User: The target is the small subunit of bacterial exodeoxyribonuclease 7, and the site is a helical surface on it.

Target sequence: MKKNPVDIESMTYEQAYAELEQVVAALEGDQSALEESLALFERGQALARRCALLLDQAELRVRQLRVELGTLETGEED

Starting nanobody: QVQLQESGGGLVQAGESLRLSCAASGGTDRVNTMGWFRQAPGKEREFVASITVIFGVTYAMDFVKGRFTISRDNSKNTLYLQMNSLKPEDTAVYYCAAKNTFSARFSTESNVYWGQGTQVTVSS

Predicted complex (target, then binder):
């Protein structure tokens, strides 16, 4: 039975980013048939979208933490 | 080593459209993300939108969604920002940026190449 690619929607940012780098390296290596190169390109796009989504979610959490720290710094002195 | 040259800025009236261009040259083989920033007088530089070079995946801030579109022409190695329905609040110097990482935002990265900027002025 052949290995299936890891489901992108279950990946952490670090997992998606690491695989994105591997996909780019494979595309640059000129080692793939046309159909395989198209599949790598499509998977690379999906990985890049996953990274962007997770980064956006992380930036929202950081923004929320800055609001909480600002509230603590201004409202929790006592 | 990467050289970025913006063009297309100018003076327009509110409601009009403008298209910014950014030509990339020099050792560009390590550029994986390009983007646009803007800086109004007396304000911090703010991120507008970005695109991954290889994959064309875009990311844009909410304040420009529906009005601005980022795109890239691989054959010309040129980044674009189509700006529609311009408002006086969009008045700023617009900067092209490039980096070798894939993150959609540029906010904390140290190896960002910057263009010289192009002025966009939107009059009421």
């Amino acid at each position: 039975m052949k290995k299936n690619p890891v489901d992108i929607e279950s990946m952490t940012y670090e997992q998606a980013y690491a695989e994105l780098e591997q996909v780019v390296a494979a595309l640059e290596g000129d080692q793939s048939a046309l159909e395989e190169s198209l599949a790598l390109f499509e998977r690379g796009q999906a990985l890049a979208r996953r990274c962007a989504l997770l980064l956006d979610q992380a930036e929202l959490r950081v923004r929320q933490l800055r609001v909480e720290l600002g509230t603590l710094e201004t409202g929790e002195e006592d | 080593q990467v050289q970025l040259q913006e063009s297309g800025g100018g003076l327009v009236q509110a409601g009009e459209s403008l298209r910014l261009s950014c030509a990339a040259s020099g050792g560009t083989d390590r550029v994986n993300t390009m983007g646009w920033f803007r800086q109004a007088p007396g304000k911090e530089r703010e991120f507008v939108a970005s695109i991954t070079v290889i994959f064309g995946v875009t990311y844009a801030m909410d304040f420009v969604k529906g009005r601005f579109t980022i795109s890239r022409d691989n054959s010309k190695n040129t980044l674009y920002l189509q700006m529609n329905s311009l408002k006086p609040e969009d008045t700023a110097v617009y900067y092209c940026a490039a980096k070798n990482t894939f993150s959609a935002r540029f906010s904390t990265e140290s190896n960002v190449y910057w263009g010289q900027g192009t002025q966009v002025t939107v009059s009421s």

How do they meet?

Model: In the binder's CDR2, I54, F55 and V57 cover a largely hydrophobic patch around target V24, F41 and A48, while Y59 lies against target D56. In CDR3, F102 reaches target Y17 and R105 reaches target L55 and E59. Numbering is sequential along each chain, not by an antibody scheme. Every structure and effect here comes from a computed prediction of the interface, not from measurement. Each round modifies the template, meaning the best design so far.

User: Binder A104 in CDR3 only grazes target L55. After A104L, does binding go down?

Model: No, predicted binding goes up, and this becomes the template. The leucine rests on target A52, and binder S103 gains packing and a backbone hydrogen bond with target Y17. The larger nonpolar side chain probably fills space that alanine leaves open.

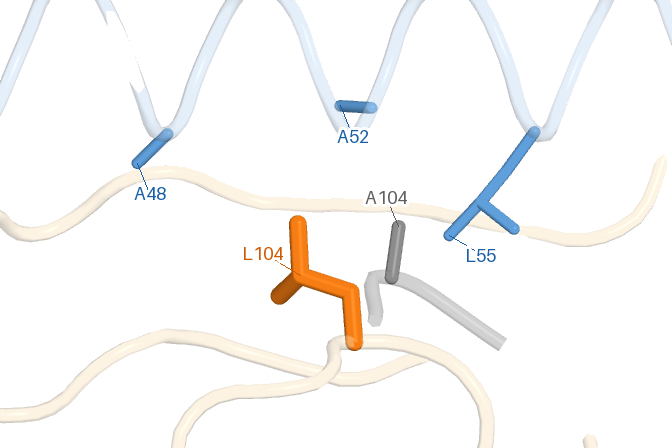
A104L is shown with the old side chain in gray, the new one in orange, and target A48, A52 and L55 in blue. Throughout, dashed lines are the polar contacts of just the one model drawn; some don't hold up in repeat predictions, and the text doesn't count them.

User: Binder N32 in CDR1 has no stable partner, and I54 touches target F41. Can N32R+I54L be regarded as beneficial?

Model: No, it is predicted to be inconsequential, so the template stays. The arginine forms a salt bridge with target E28, the leucine keeps target F41, and binder F102 reaches target E21. However, binder S103 loses target Y17, so gains and losses may cancel.

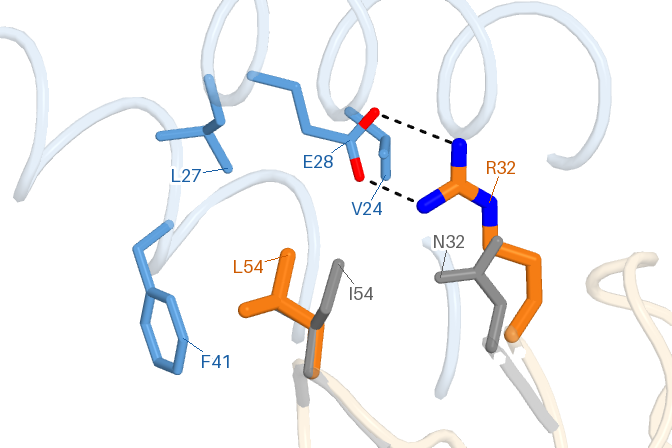
N32R+I54L is shown with target V24, L27, E28 and F41.

User: Binder F102 contacts target Y17 and V24, with a backbone hydrogen bond to the former. Binder R105 lies against target L55 and pairs with target E59. What does F102L+R105L do to binding?

Model: It greatly weakens predicted binding and is dropped. The nanobody adopts a different pose, with binder L102 touching only target Y17 and binder L105 moving to target D56. Either replacement could be responsible.

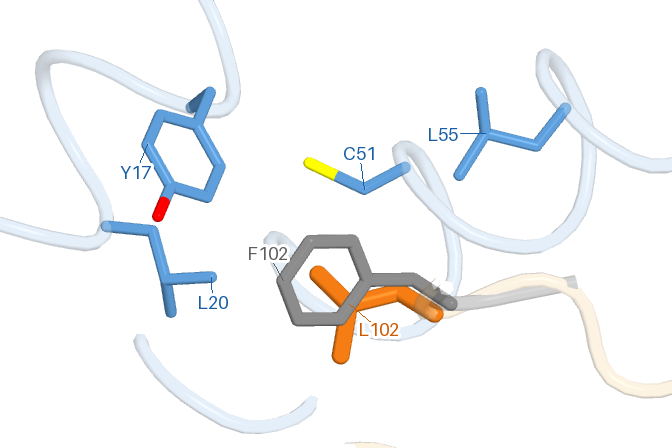
F102L is shown near target Y17, L20, C51 and L55, with the old binder laid onto the new pose.

User: Binder I54 touches target F41. Binder F55 nestles among target L20, V24, L27, F41, G44 and Q45, with a backbone hydrogen bond to that glutamine. What does I54T+F55L do to affinity?

Model: It sharply reduces predicted affinity, and the template stands. No reliable arrangement of the complex emerges. Both replacements remove nonpolar surface from a hydrophobic patch, a plausible cause.

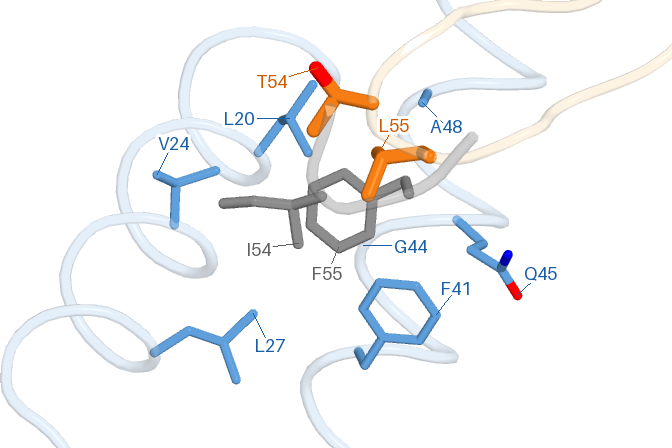
I54T+F55L is shown with target L20, V24, L27, F41 and Q45.

User: With binder F55 filling that same pocket, would one expect F55L alone to bind less well than the template?

Model: Yes, far weaker binding is expected, so it is discarded. Again the binder cannot be placed with confidence, showing that this replacement suffices for the loss. Leucine is hydrophobic too, so the pocket probably needs the ring's size and flat shape.

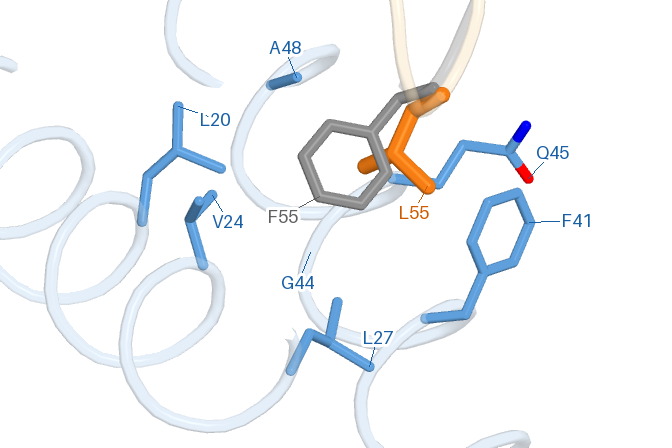
The F55L variant is laid onto the earlier pose, beside target L20, V24, L27 and F41.

User: Binder V57 sits against target A48 and R49. Does V57I strengthen or weaken the complex?

Model: It weakens the modelled complex severely, so valine stays. Isoleucine keeps both neighbours and adds target Q45, while binder S103 loses target Y17. Crowding by the extra carbon is possible, but the contacts do not explain so large a drop.

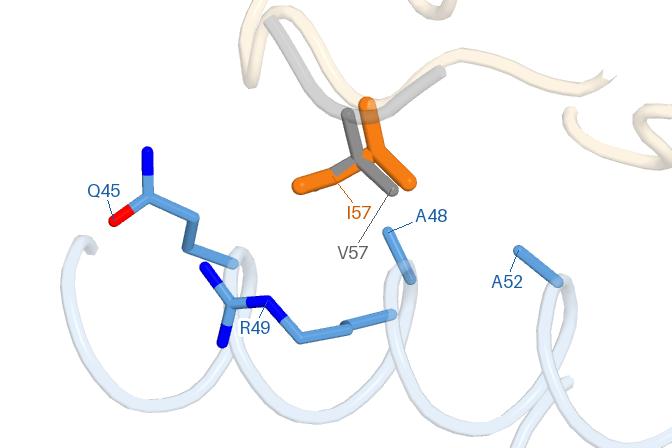
V57I is shown with target Q45, A48, R49 and A52.

User: Binder Y59 lies across target A52, L55 and D56. After Y59M, does binding go down?

Model: Yes, predicted binding goes down, and the template is unchanged. Methionine keeps target L55 and D56 but misses A52. Binder S103 trades target Y17 for a hydrogen bond to target Y13. A flexible chain may cover this helix less well than a broad ring.

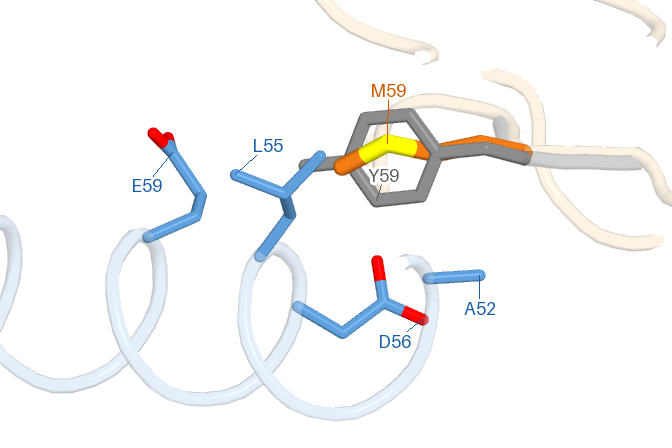
Y59M is shown with target A52, L55, D56 and E59.

User: Binder L104 rests on target A52. Can L104I be regarded as beneficial?

Model: No, it is predicted to be detrimental, so leucine remains. Isoleucine touches target A48, C51, A52 and L55, but binder S103 loses target Y17 and binder R105 loses target L55. Branching closer to the backbone may displace these loop neighbours, outweighing the local gains.

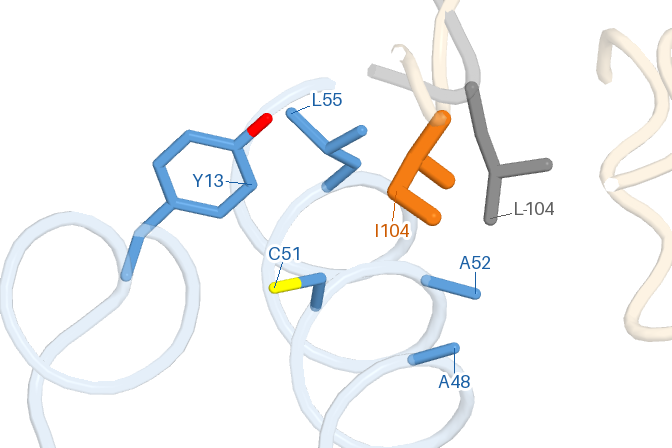
L104I is shown with target A48, C51, A52 and L55.

User: Returning to binder Y59, on target A52, L55 and D56, what does Y59H do to affinity?

Model: It reduces predicted affinity and is not kept. Histidine touches target L55 and D56 and hydrogen-bonds to target D56 and E59, but like methionine it misses target A52. The new polar bonds apparently cannot replace the fit of the larger ring.

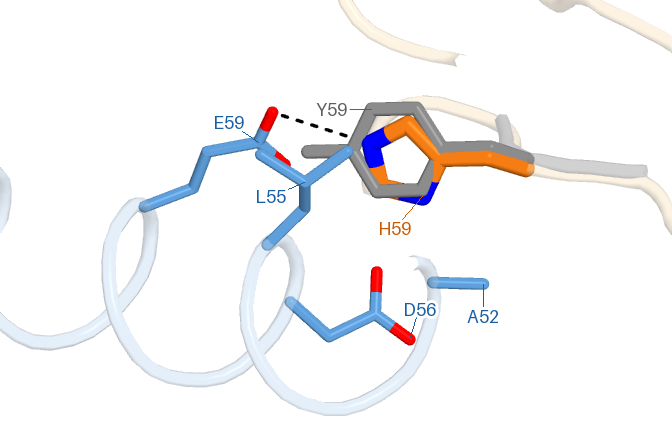
Y59H is shown with target A52, L55, D56 and E59.

User: Binder T101 just brushes target Y17, while binder F102 bonds to it through the backbone and contacts both it and target V24. Would one expect T101S+F102L to bind less well than the template?

Model: No, better binding is expected, and both replacements enter the template. The serine hydrogen-bonds to target Y17. The leucine keeps the backbone bond and spreads over target Y17, L20, E21 and V24, while binder I54 regains target V24. The new bond, the packing or both may help. Leucine is evidently acceptable here, which casts suspicion on R105L in the earlier pair.

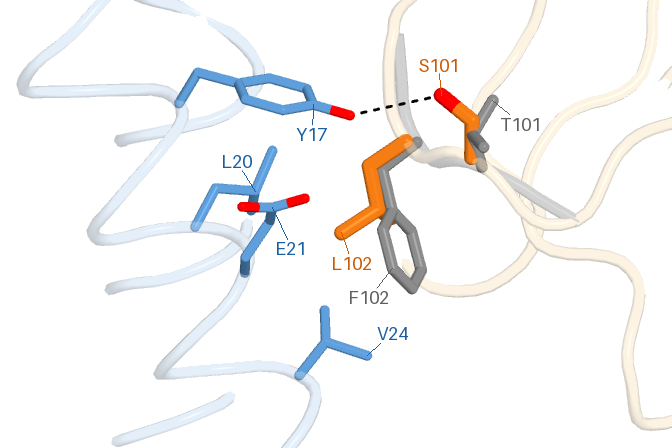
T101S+F102L is shown with target Y17, L20, E21 and V24.

User: Binder F55 occupies the pocket by target L27 and F41, and binder L104 meets target A52. What does F55N+L104F do to binding?

Model: It weakens predicted binding drastically, and neither replacement is kept. There is no dependable pose to inspect. A small polar asparagine probably suits the hydrophobic pocket poorly, though the effect of L104F cannot be separated.

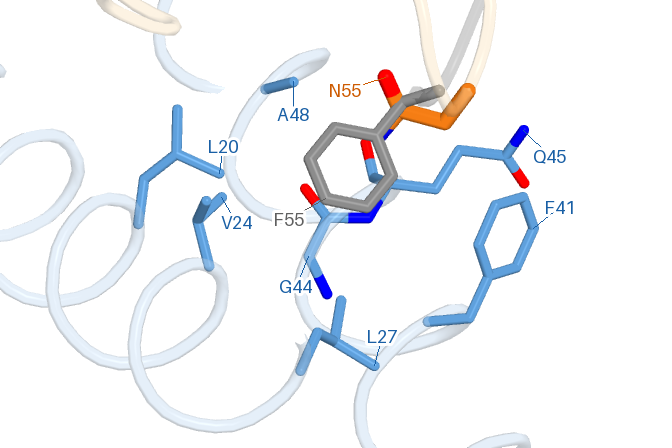
F55N is shown near target L20, V24, L27 and F41, with the variant laid onto the earlier pose.

User: Binder L102 covers target Y17, L20, E21 and V24, and binder L104 covers target A52. Does L102Q+L104R strengthen or weaken the complex?

Model: It greatly weakens the modelled complex, so both leucines stay. The binder's placement becomes uncertain. Burying polar or charged groups on mostly nonpolar surfaces is likely costly, but neither replacement is tested alone.

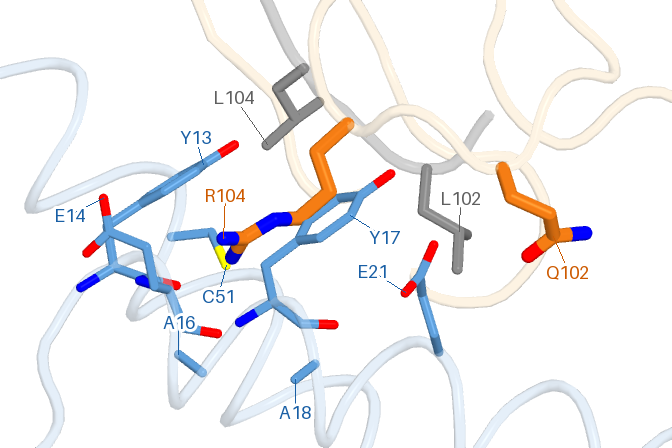
The L102Q+L104R variant is laid onto the earlier pose, near target Y13, Y17, E21 and C51.

User: Binder T52 in CDR2 makes only glancing contact with target A48. After T52S, does binding go down?

Model: No, predicted binding stays about level, and the template keeps threonine. Serine has no persistent target contact, suggesting that the lost methyl group contributes little.

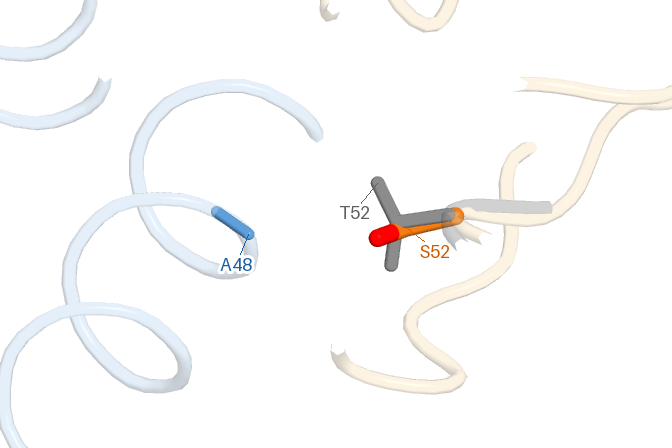
T52S is shown with target A48.

User: In the current template, binder R105 leans on target L55. Can R105V be regarded as beneficial?

Model: No, it is predicted to be highly detrimental and is dropped. The pose shifts, bringing binder S103, L104 and V105 to target D56. Binder I54 loses target F41, and binder Y59 loses target L55 and D56. R105L also accompanies an altered pose, so arginine's long side chain may help position the loop.

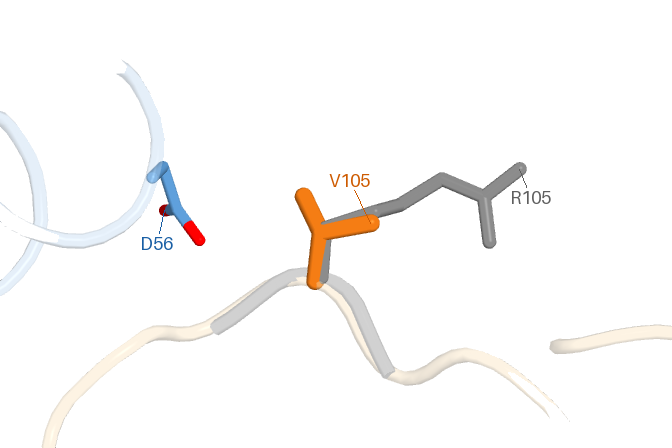
R105V is shown near target D56, with the old binder laid onto the new pose.

User: Binder F55 sits in its pocket by target F41, and binder Y59 now touches target L55 and D56. What does F55Q+Y59F do to binding?

Model: It weakens predicted binding greatly, leaving the template as it is. No trustworthy pose results, as with every other loss of binder F55. That makes F55Q the likelier cause and leaves the value of the tyrosine hydroxyl unknown.

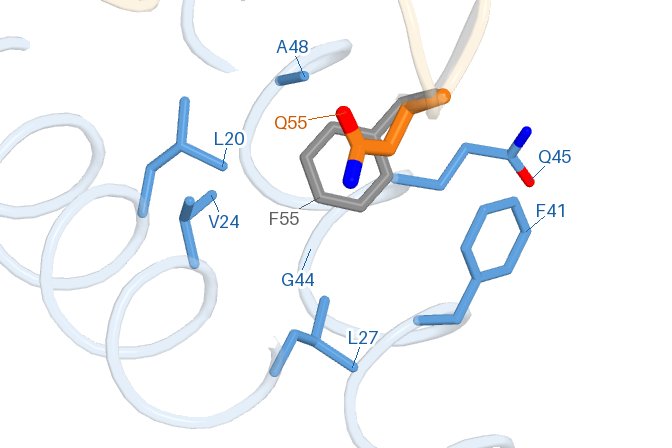
F55Q is shown near target L20, V24, L27 and F41, with the variant laid onto the earlier pose.

User: Binder L102 spans target Y17, L20, E21 and V24, with a backbone bond to the tyrosine. What does L102M do to affinity?

Model: It leaves predicted affinity about the same, so the template holds. Methionine retains target L20, E21 and V24, and the backbone bond moves to target E21. Binder S101 loses its bond to target Y17, binder I54 leaves target V24, and binder D62 no longer sits near the like-charged target D56. Reduced repulsion may offset the losses.

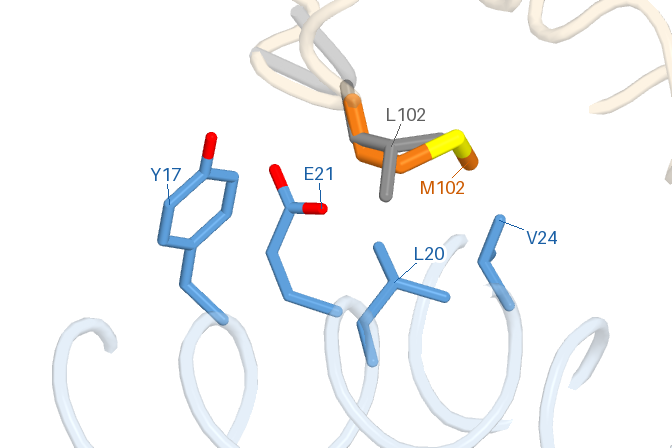
L102M is shown with target Y17, L20, E21 and V24.

User: Binder D29, N32 and F106 lack stable target contacts, while S103 touches target Y17 and bonds to it through the backbone. Would one expect D29S+N32R+S103G+F106M to bind less well than the template?

Model: No, better binding is expected, and this becomes the template. Binder R32 forms a salt bridge with target E28 and lies against target V24. Binder G103 only skims target Y13 and Y17, and binder S29 and M106 find no lasting partner. Binder S101 loses its bond to target Y17, and binder D62 moves clear of target D56. Better charge matching may help, but N32R+I54L forms the same salt bridge without benefit, so no single replacement earns the credit.

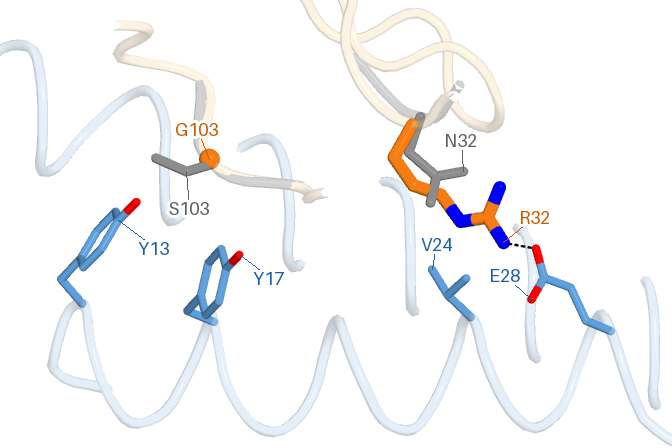
N32R and S103G are shown with target Y13, Y17, V24 and E28.

User: Binder R105 still rests against target L55. Does R105W strengthen or weaken the complex?

Model: It weakens the modelled complex, so arginine stays. Tryptophan keeps target L55, and binder Y59 and D62 gain hydrogen bonds to target E59, the latter through the backbone. These contacts do not explain the decline, though losing a positive charge near an acidic surface might.

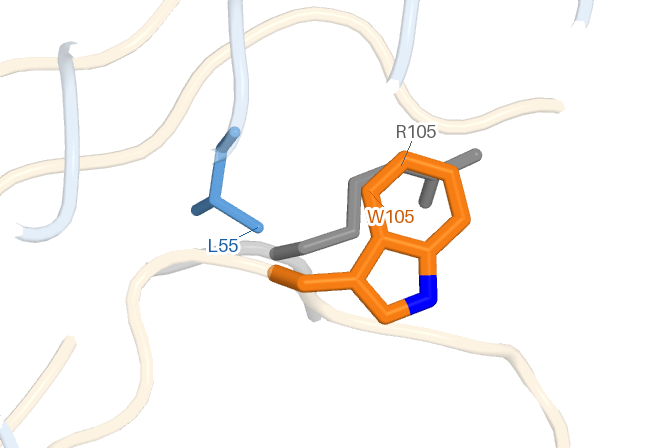
R105W is shown with target L55.

User: Which design is best overall?

Model: The template carrying D29S+N32R+T101S+F102L+S103G+A104L+F106M has a confidently modelled interface and is predicted to bind far better than the start.

Its sequence is: QVQLQESGGGLVQAGESLRLSCAASGGTSRVRTMGWFRQAPGKEREFVASITVIFGVTYAMDFVKGRFTISRDNSKNTLYLQMNSLKPEDTAVYYCAAKNSLGLRMSTESNVYWGQGTQVTVSS

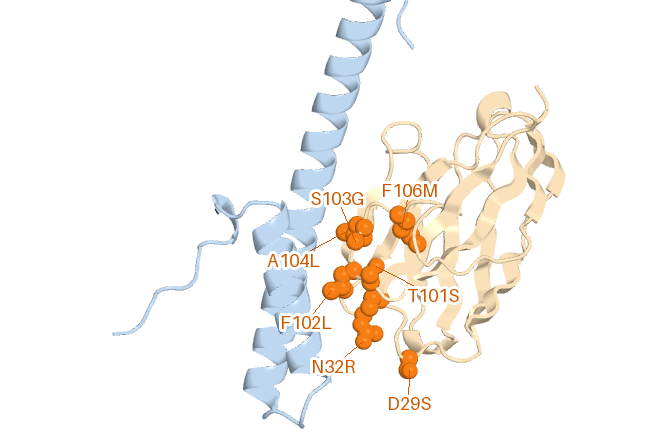
The whole final complex is shown with the target in pale blue, the binder in pale orange, and side chains that differ from the start as orange spheres.

User: What does this target want from a binder?

Model: Above all, the predictions favor phenylalanine at binder position 55, in the pocket lined by target L20, V24, L27 and F41. Around it they favor binder I54 against target F41, compact V57 over target A48 and R49, and broad Y59 along target L55 and D56.

In CDR3, they favor a nonpolar leucine or methionine at 102, facing target L20 and V24, and leucine at 104 on target A52. Positive residues flank this core: binder R105 lies on target L55, framework K65 pairs with target D56, and binder R32 pairs with target E28, although the separate worth of those salt bridges is untested.

The predictions argue against removing the ring at binder position 55, putting isoleucine at 57 or 104, using methionine or histidine at 59, making 102 and 104 polar together, or exchanging R105 for a hydrophobic residue. Extra contacts at one position are no guarantee of better predicted binding, especially when its neighbours lose theirs.